Scientist: The target is a bacterial bacilliredoxin of the BrxA/BrxB family: MYPEIWVTPMREELTRIGFLQLHTPADVDAALATEGTTLLVVNTFCPHAVLARPAVAQALQSAPRPDHLVTVFAGQDLAPTARARAFLAPYQPSSPAFALFSGGKLIFMMERDQILGRPVEAIAADLAAAFGHFCVASGV

The starting design is a 67-residue minibinder: IPLYSITLARIYFSLRAVLTKLSAKEQRKAVKKYSKTFKKSFKDYAEDNGLDFDDLVEDDWFNDKNF

Predicted complex (target, then binder):
């Protein structure tokens, strides 16, 4: 349990660019079952993960991009995070993490060890490449 | 509002404001510096609230490999 005043800026970093903060297991179920592509960000208070949120923001500045943007906060919002991680099986728990879903099925995962220790530009380029592979490129 | 809460929030905001303008090497240095200040502030928070610091952090939050 972290002071909300420390967590709030990290939540807003994502909600300000269009992410829906998921607060309950039911919110997670509804969000991840939605038609189209959904990006789930497993957000974290970990100090080494401060580059993850800017990298997501940078990747989302160009097309193609996921239809839906949702996030859970690991270590703070325990119930929705645990439910989101059930959809990420067989991957082990990872925070931060970036996951793409298509019609409720996991199709891409970027885990903590693929994110930490890398510059924003490198993380963002890999995310944008995943969007290019899995999201509708022409809007048709 | 405790001083360590204000200090950590201000350092995070300052870091975020310039982060994407930094080179890859500068980003790594900035994250390392932030992590050290974060650890101090988080230990102070845990102590003031009678919390176990190890229960609040995951095992590898402060591992040097994360840089």
């Amino acid at each position: 349990m972290y002071p909300e005043i420390w967590v709030t800026p990290m939540r807003e970093e994502l909600t300000r660019i269009g992410f829906l903060q998921l607060h309950t297991p039911a919110d997670v179920d509804a969000a991840l079952a939605t038609e189209g592509t959904t990006l789930l960000v497993v957000n974290t208070f970990c100090p080494h993960a401060v580059l993850a949120r800017p990298a997501v923001a940078q990747a989302l500045q160009s097309a193609p991009r996921p239809d839906h943007l949702v996030t859970v906060f690991a270590g703070q919002d325990l119930a929705p995070t645990a439910r989101a991680r059930a959809f990420l099986a067989p991957y082990q728990p990872s925070s931060p993490a970036f996951a793409l879903f298509s019609g409720g099925k996991l199709i891409f995962m970027m885990e903590r060890d693929q994110i930490l220790g890398r510059p924003v530009e490198a993380i963002a380029a890999d995310l944008a490449a995943a969007f290019g592979h899995f999201c509708v490129a022409s809007g048709v | 509002i405790p001083l360590y809460s204000i200090t950590l929030a201000r350092i995070y905001f300052s870091l975020r404001a310039v982060l994407t303008k930094l080179s890859a090497k500068e980003q790594r240095k900035a994250v390392k510096k932030y992590s050290k200040t974060f650890k101090k502030s988080f230990k102070d928070y845990a102590e003031d609230n009678g919390l176990d610091f190890d229960d609040l952090v995951e095992d590898d939050w402060f591992n040097d490999k994360n840089f």

How does it sit on the target?

Colleague: Every structure and outcome here is computed, with no experiment to confirm it. On the binder's first helix, Y4, S5 and L8 gather around target W6, while Y12 and R16 bond to target E13. The second helix runs from target P119 and V120, past P47 and F45, to W6. In the binder's tail, W61 lies against target Y2, F45, C46 and P47.

Scientist: True or false: S5E+F38S+Y45W would outperform this parent.

Colleague: False, it is predicted to do far worse. In the parent, S5 and Y45 flank target W6, and F38 covers target F45 and P47. Serine would probably leave that nonpolar patch bare, but the mutant cannot be placed reliably, and no single change can be blamed.

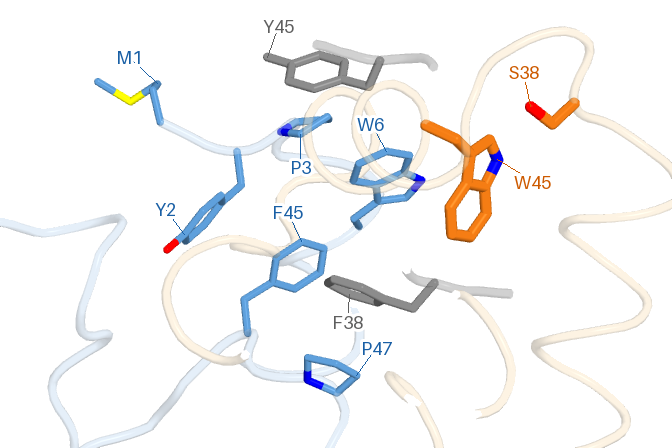
Y45W and F38S are overlaid on the parent's pose near target W6, F45 and P47, with old side chains gray, new ones orange and target residues blue. These views use one predicted model apiece and draw its polar contacts as dashes; the discussion ignores those that don't recur across predictions.

Scientist: Is Y12H+Y34Q+F62T likely to strengthen binding?

Colleague: No, the prediction is much weaker binding. Binder Y12 hydrogen-bonds to target E13 and R53, while binder Y34 and F62 rest on target P47. Replacing these large rings plausibly costs buried surface, though the mutant has no dependable structure to inspect.

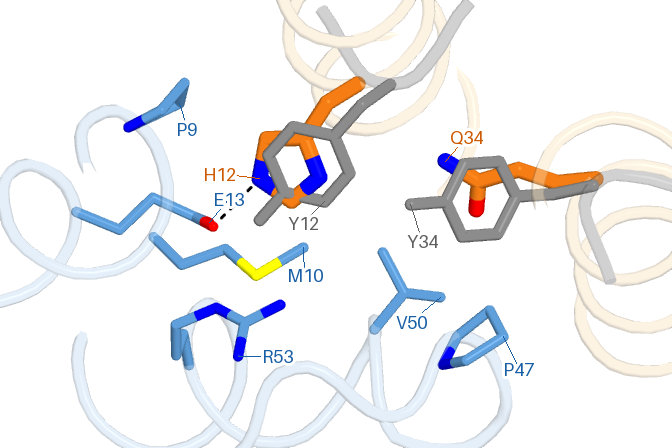
Y12H and Y34Q are shown with target M10, E13, P47, V50 and R53.

Scientist: Does F67N bind more tightly or more loosely than the parent?

Colleague: More tightly, by prediction, so it becomes the parent. The binder's last residue trades a ring contact with target H48 for a hydrogen bond, which may suit that polar side chain. Elsewhere, binder R16 reaches target P54, and binder E58 bonds to target S95.

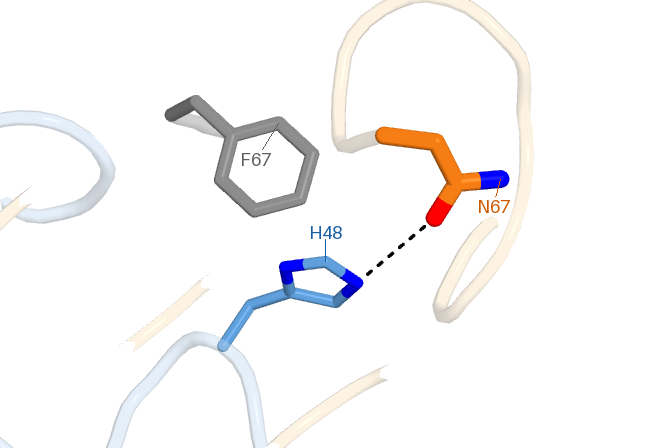
F67N is shown beside target H48, with the old binder overlaid on the new pose.

Scientist: Would F38M be preferred over the new parent?

Colleague: No, the parent is expected to bind better. Methionine still meets target F45 and P47 from the second helix, but binder S35 and W61 lose their hydrogen bonds to target H48. In this setting, the rigid ring may help position its neighbors.

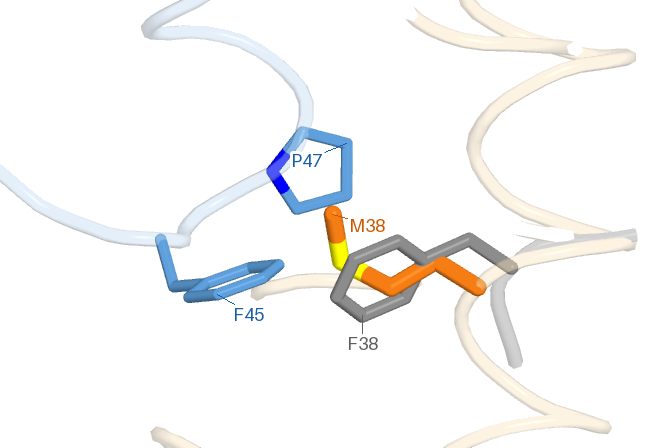
F38M is shown with target F45 and P47.

Scientist: Claim: E58M+W61K and the parent bind about equally. True or false?

Colleague: False; modelled binding is far worse. In the parent's tail, E58 forms a salt bridge with target R85, and W61 spreads across target Y2, F45, C46 and P47. Neither replacement keeps a lasting contact, and the binder shifts. Methionine lacks the charge for the salt bridge, and lysine seems a poor match for a nonpolar patch.

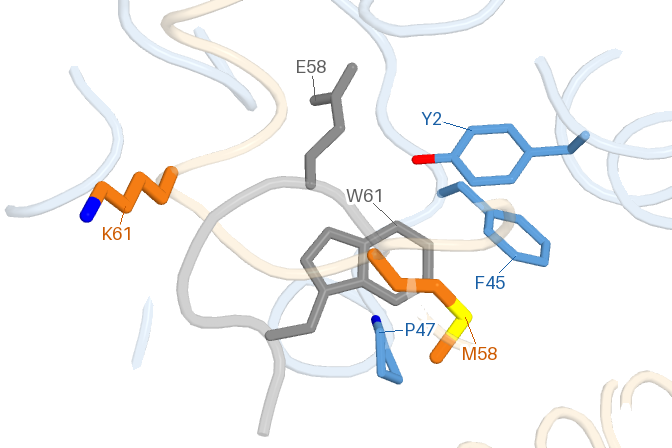
W61K and E58M are shown with target Y2, F45 and P47, with the old binder overlaid on the new pose.

Scientist: True or false: R16M+F38M+N67F would beat the parent.

Colleague: False, it is predicted to underperform. Binder R16 gives up its salt bridge to target E13, and methionine only grazes that area. Binder M38 keeps the ring's partners, but binder positions 35 and 67 no longer hydrogen-bond to target H48. These polar losses may add up.

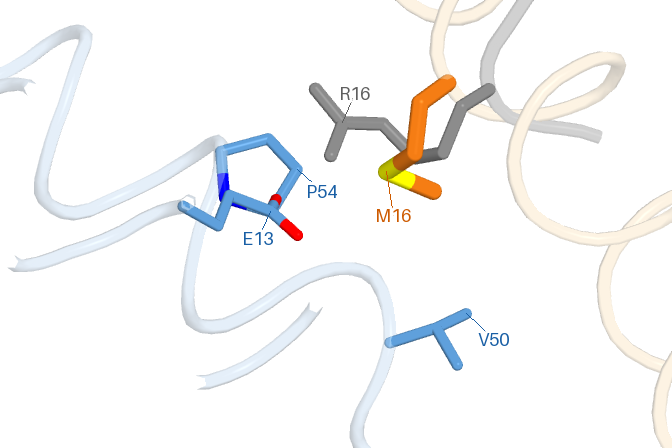
R16M is shown with target E13, V50 and P54.

Scientist: Is E58D+W61F likely to improve binding?

Colleague: No, it probably weakens it, going by the prediction. The shorter aspartate loses target R85 and S95. Phenylalanine keeps tryptophan's nonpolar partners, but the backbone hydrogen bond to target H48 disappears. Both changes preserve chemical character, so reach and size may matter in this loop.

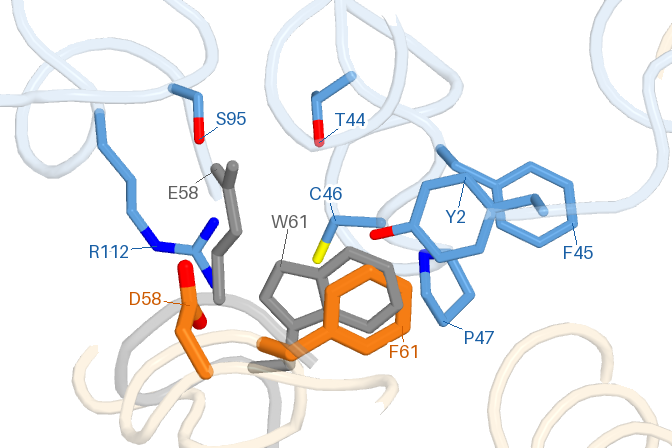
W61F and E58D are shown with target Y2, F45, P47, S95 and R112.

Scientist: Would Y12H+Q27E+S35M hold the target more tightly or more loosely?

Colleague: Much more loosely, as modelled, and in a shifted pose. Binder H12 loses tyrosine's bond to target E13 and bonds instead to the backbone of target F45. Binder Q27 hydrogen-bonds to target E121 and the V120 backbone, whereas glutamate holds neither, perhaps repelled by E121. Binder M35 still touches target H48 but lacks serine's hydrogen bond.

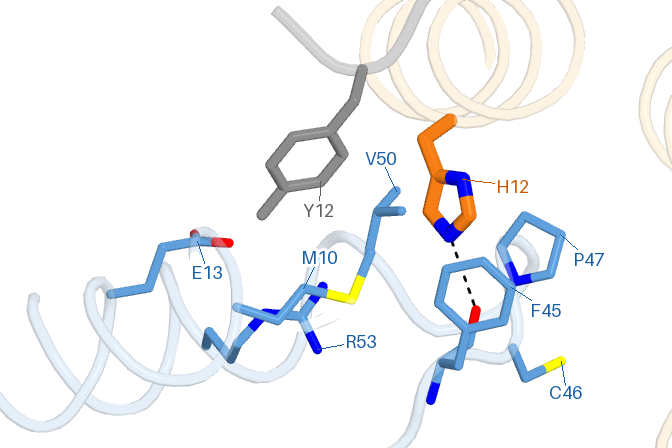
Y12H is shown with target M10, E13, F45, P47 and V50.

Scientist: Would S5V+F38I+W61F be the better choice for engaging the target?

Colleague: No, the prediction favors the parent. Binder V5 stays against target W6, and binder I38 against target F45 and P47. Binder F61, however, loses target Y2 and the backbone bond to target H48. Smaller side chains at 38 and 61 may fill this region less well, though their effects cannot be separated here.

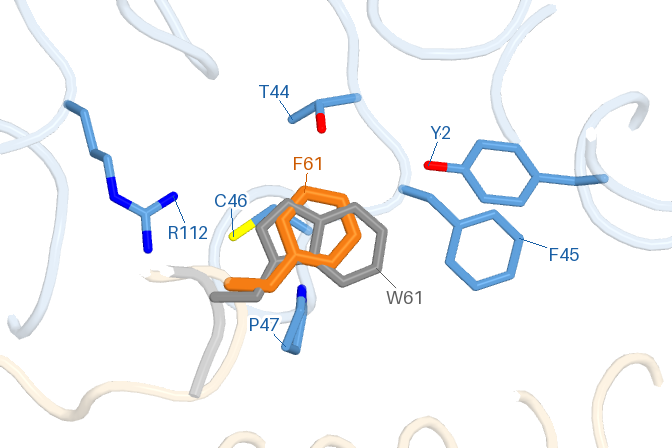
W61F is shown with target Y2, F45, C46 and P47.

Scientist: Claim: Y12D binds about as well as the parent. True or false?

Colleague: False; its computed binding is far worse. The first-helix tyrosine lies against target M10 and V50 and hydrogen-bonds to E13. Aspartate gains a salt bridge to target R53, but leaves V50 and puts a negative charge beside E13. The lost packing and likely repulsion appear to outweigh the new bridge.

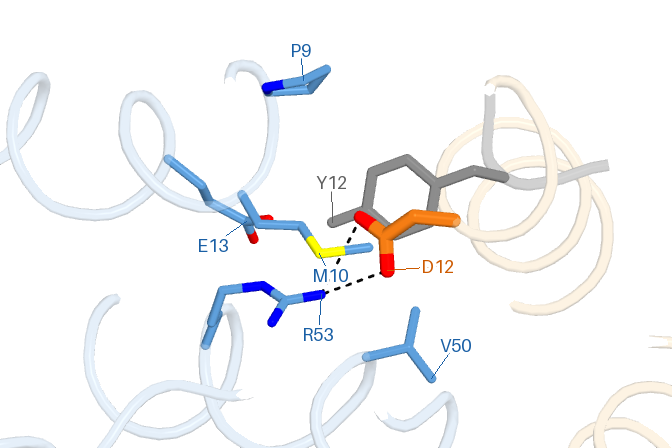
Y12D is shown with target M10, E13, V50 and R53.

Scientist: True or false: Q27I+F38Q+F62Q would outperform the parent.

Colleague: False, it is expected to fall far behind. Isoleucine cannot supply binder Q27's side-chain hydrogen bonds to target V120 and E121, and polar glutamines replace rings that cover target P47. That reasoning rests on the parent's contacts, because the mutant's placement is too uncertain to read.

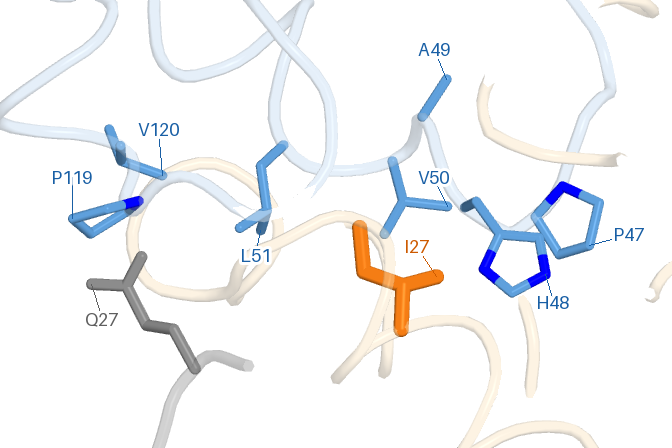
Q27I is overlaid on the parent's pose near target L51, P119 and V120.

Scientist: Is E26Q+F42I+D48E likely to strengthen binding?

Colleague: No, predicted binding is weaker. All three lie in the second helix, where positions 26 and 48 have no persistent target contact before or after. Binder I42 keeps target W6 and F45 but loses the ring's contact with Y2, while binder Y4 and L8 come away from target W6. A looser fit there may contribute.

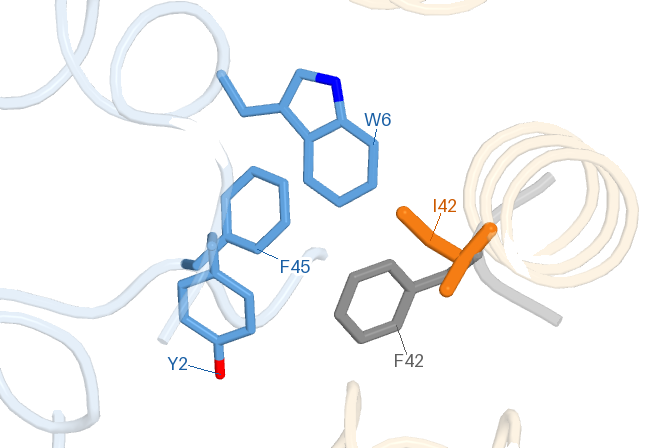
F42I is shown with target Y2, W6 and F45.

Scientist: Does A9L+F38M+N67F bind more tightly or more loosely?

Colleague: More tightly in the prediction, and all three changes carry forward. On the first helix, leucine reaches target I5, which alanine does not. Binder M38 still covers target F45 and P47, and binder F67 swaps the hydrogen bond to target H48 for ring contact. Binder L8 also gains target F45, and binder Y45 bonds to the backbone of target M1. Since F38M alone is unfavorable and N67F undoes an earlier gain, A9L is a plausible contributor, but no mutant isolates it.

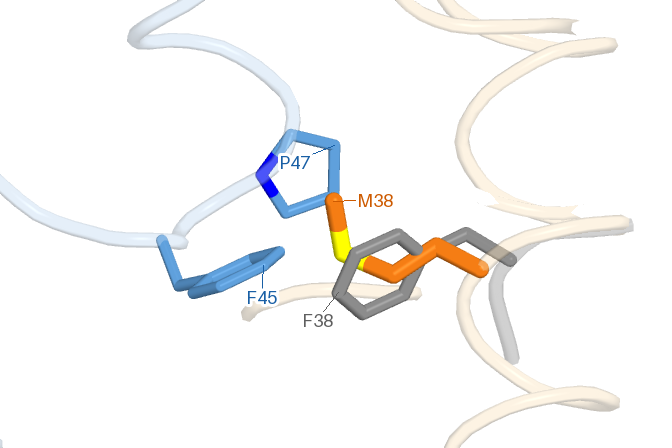
F38M is shown beside target F45 and P47.

Scientist: Would M38I be preferred over this parent?

Colleague: No, the parent is predicted to bind far better. Isoleucine keeps target P47 but loses F45, and binder Y12 moves its hydrogen bond from target E13 to the F45 backbone. A side chain that branches close to the helix may lack the reach of methionine or phenylalanine.

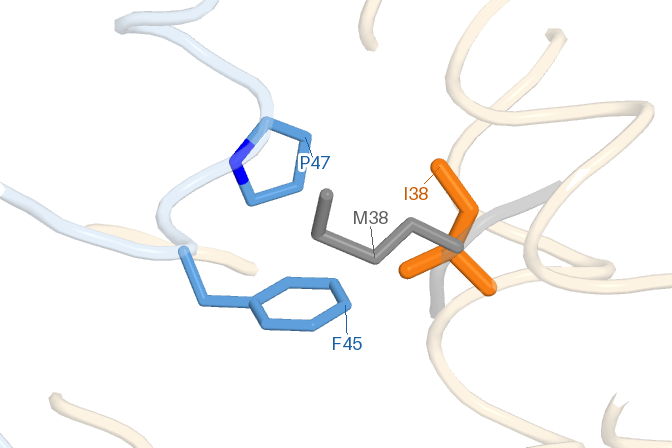
M38I is shown with target F45 and P47.

Scientist: Claim: S35A+F42I and the parent bind about equally. True or false?

Colleague: False; the mutant is computed to bind better and becomes the parent. Binder A35 keeps target P47, and binder I42 this time keeps target Y2 along with W6 and F45. Binder Y12 gains a bond to target R53, and binder R16 and L19 meet target V50. The parent's S35 already lacks its bond to target H48, so helix-friendly alanine may cost little. The unchanged partners at 35 and 42 do not explain the gain, and neither change can take sole credit.

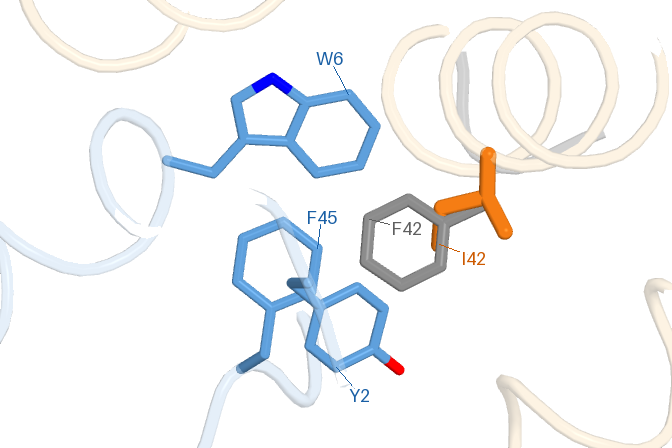
F42I is shown beside target Y2, W6 and F45.

Scientist: True or false: I1F+S5T+R16M would outperform that parent.

Colleague: False, the two are predicted to be about level, so the parent stays. At the binder's tip, F1 meets target I5 more fully than isoleucine does, and binder T5 preserves serine's bond to target W6. Binder M16 keeps target V50 but loses P54 and the E13 salt bridge. Gains and losses may cancel.

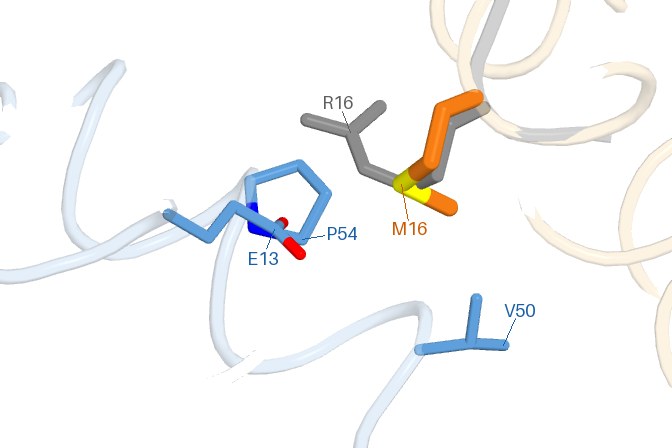
R16M is shown beside target E13, V50 and P54.

Scientist: Which design is best overall?

Colleague: The one carrying A9L+S35A+F38M+F42I, which has a confidently modelled interface and is predicted to bind far better than the start: IPLYSITLLRIYFSLRAVLTKLSAKEQRKAVKKYAKTMKKSIKDYAEDNGLDFDDLVEDDWFNDKNF

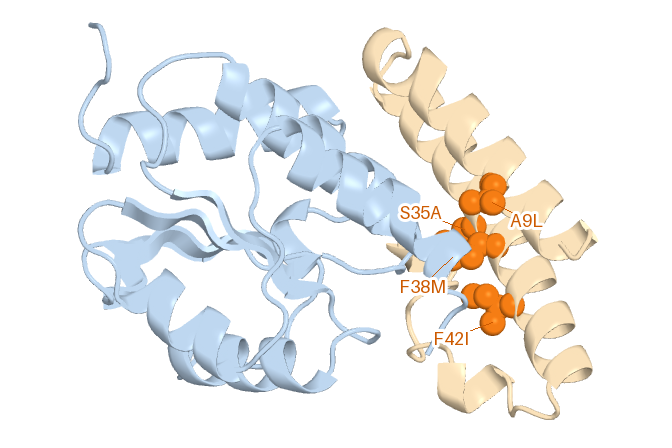
The final complex shows the target in pale blue and the binder in pale orange, with side chains that differ from the start as orange spheres.

Scientist: What does this target want from a binder?

Colleague: The predictions favor nonpolar cover over target Y2, W6, F45, P47 and V50. On the binder, that means tryptophan at 61, methionine or phenylalanine at 38, and a hydrophobic residue at 42, with the rings at 34, 45 and 62 retained. Leucine at 9, alanine at 35, methionine at 38 and isoleucine at 42 are favored in combination, and the last two also appear in weaker mutants, so context matters.

They also favor polar partners around that patch: binder Y12 for target E13 and R53, and binder Q27 for target V120 and E121. Binder R16 pairs with target E13 too, though one mutant ties without it. The clearest things to avoid are aspartate at binder position 12 and isoleucine at 38, each very costly alone. Combined changes also argue against histidine at 12, glutamate or isoleucine at 27, polar residues at 38, and lysine or phenylalanine at 61.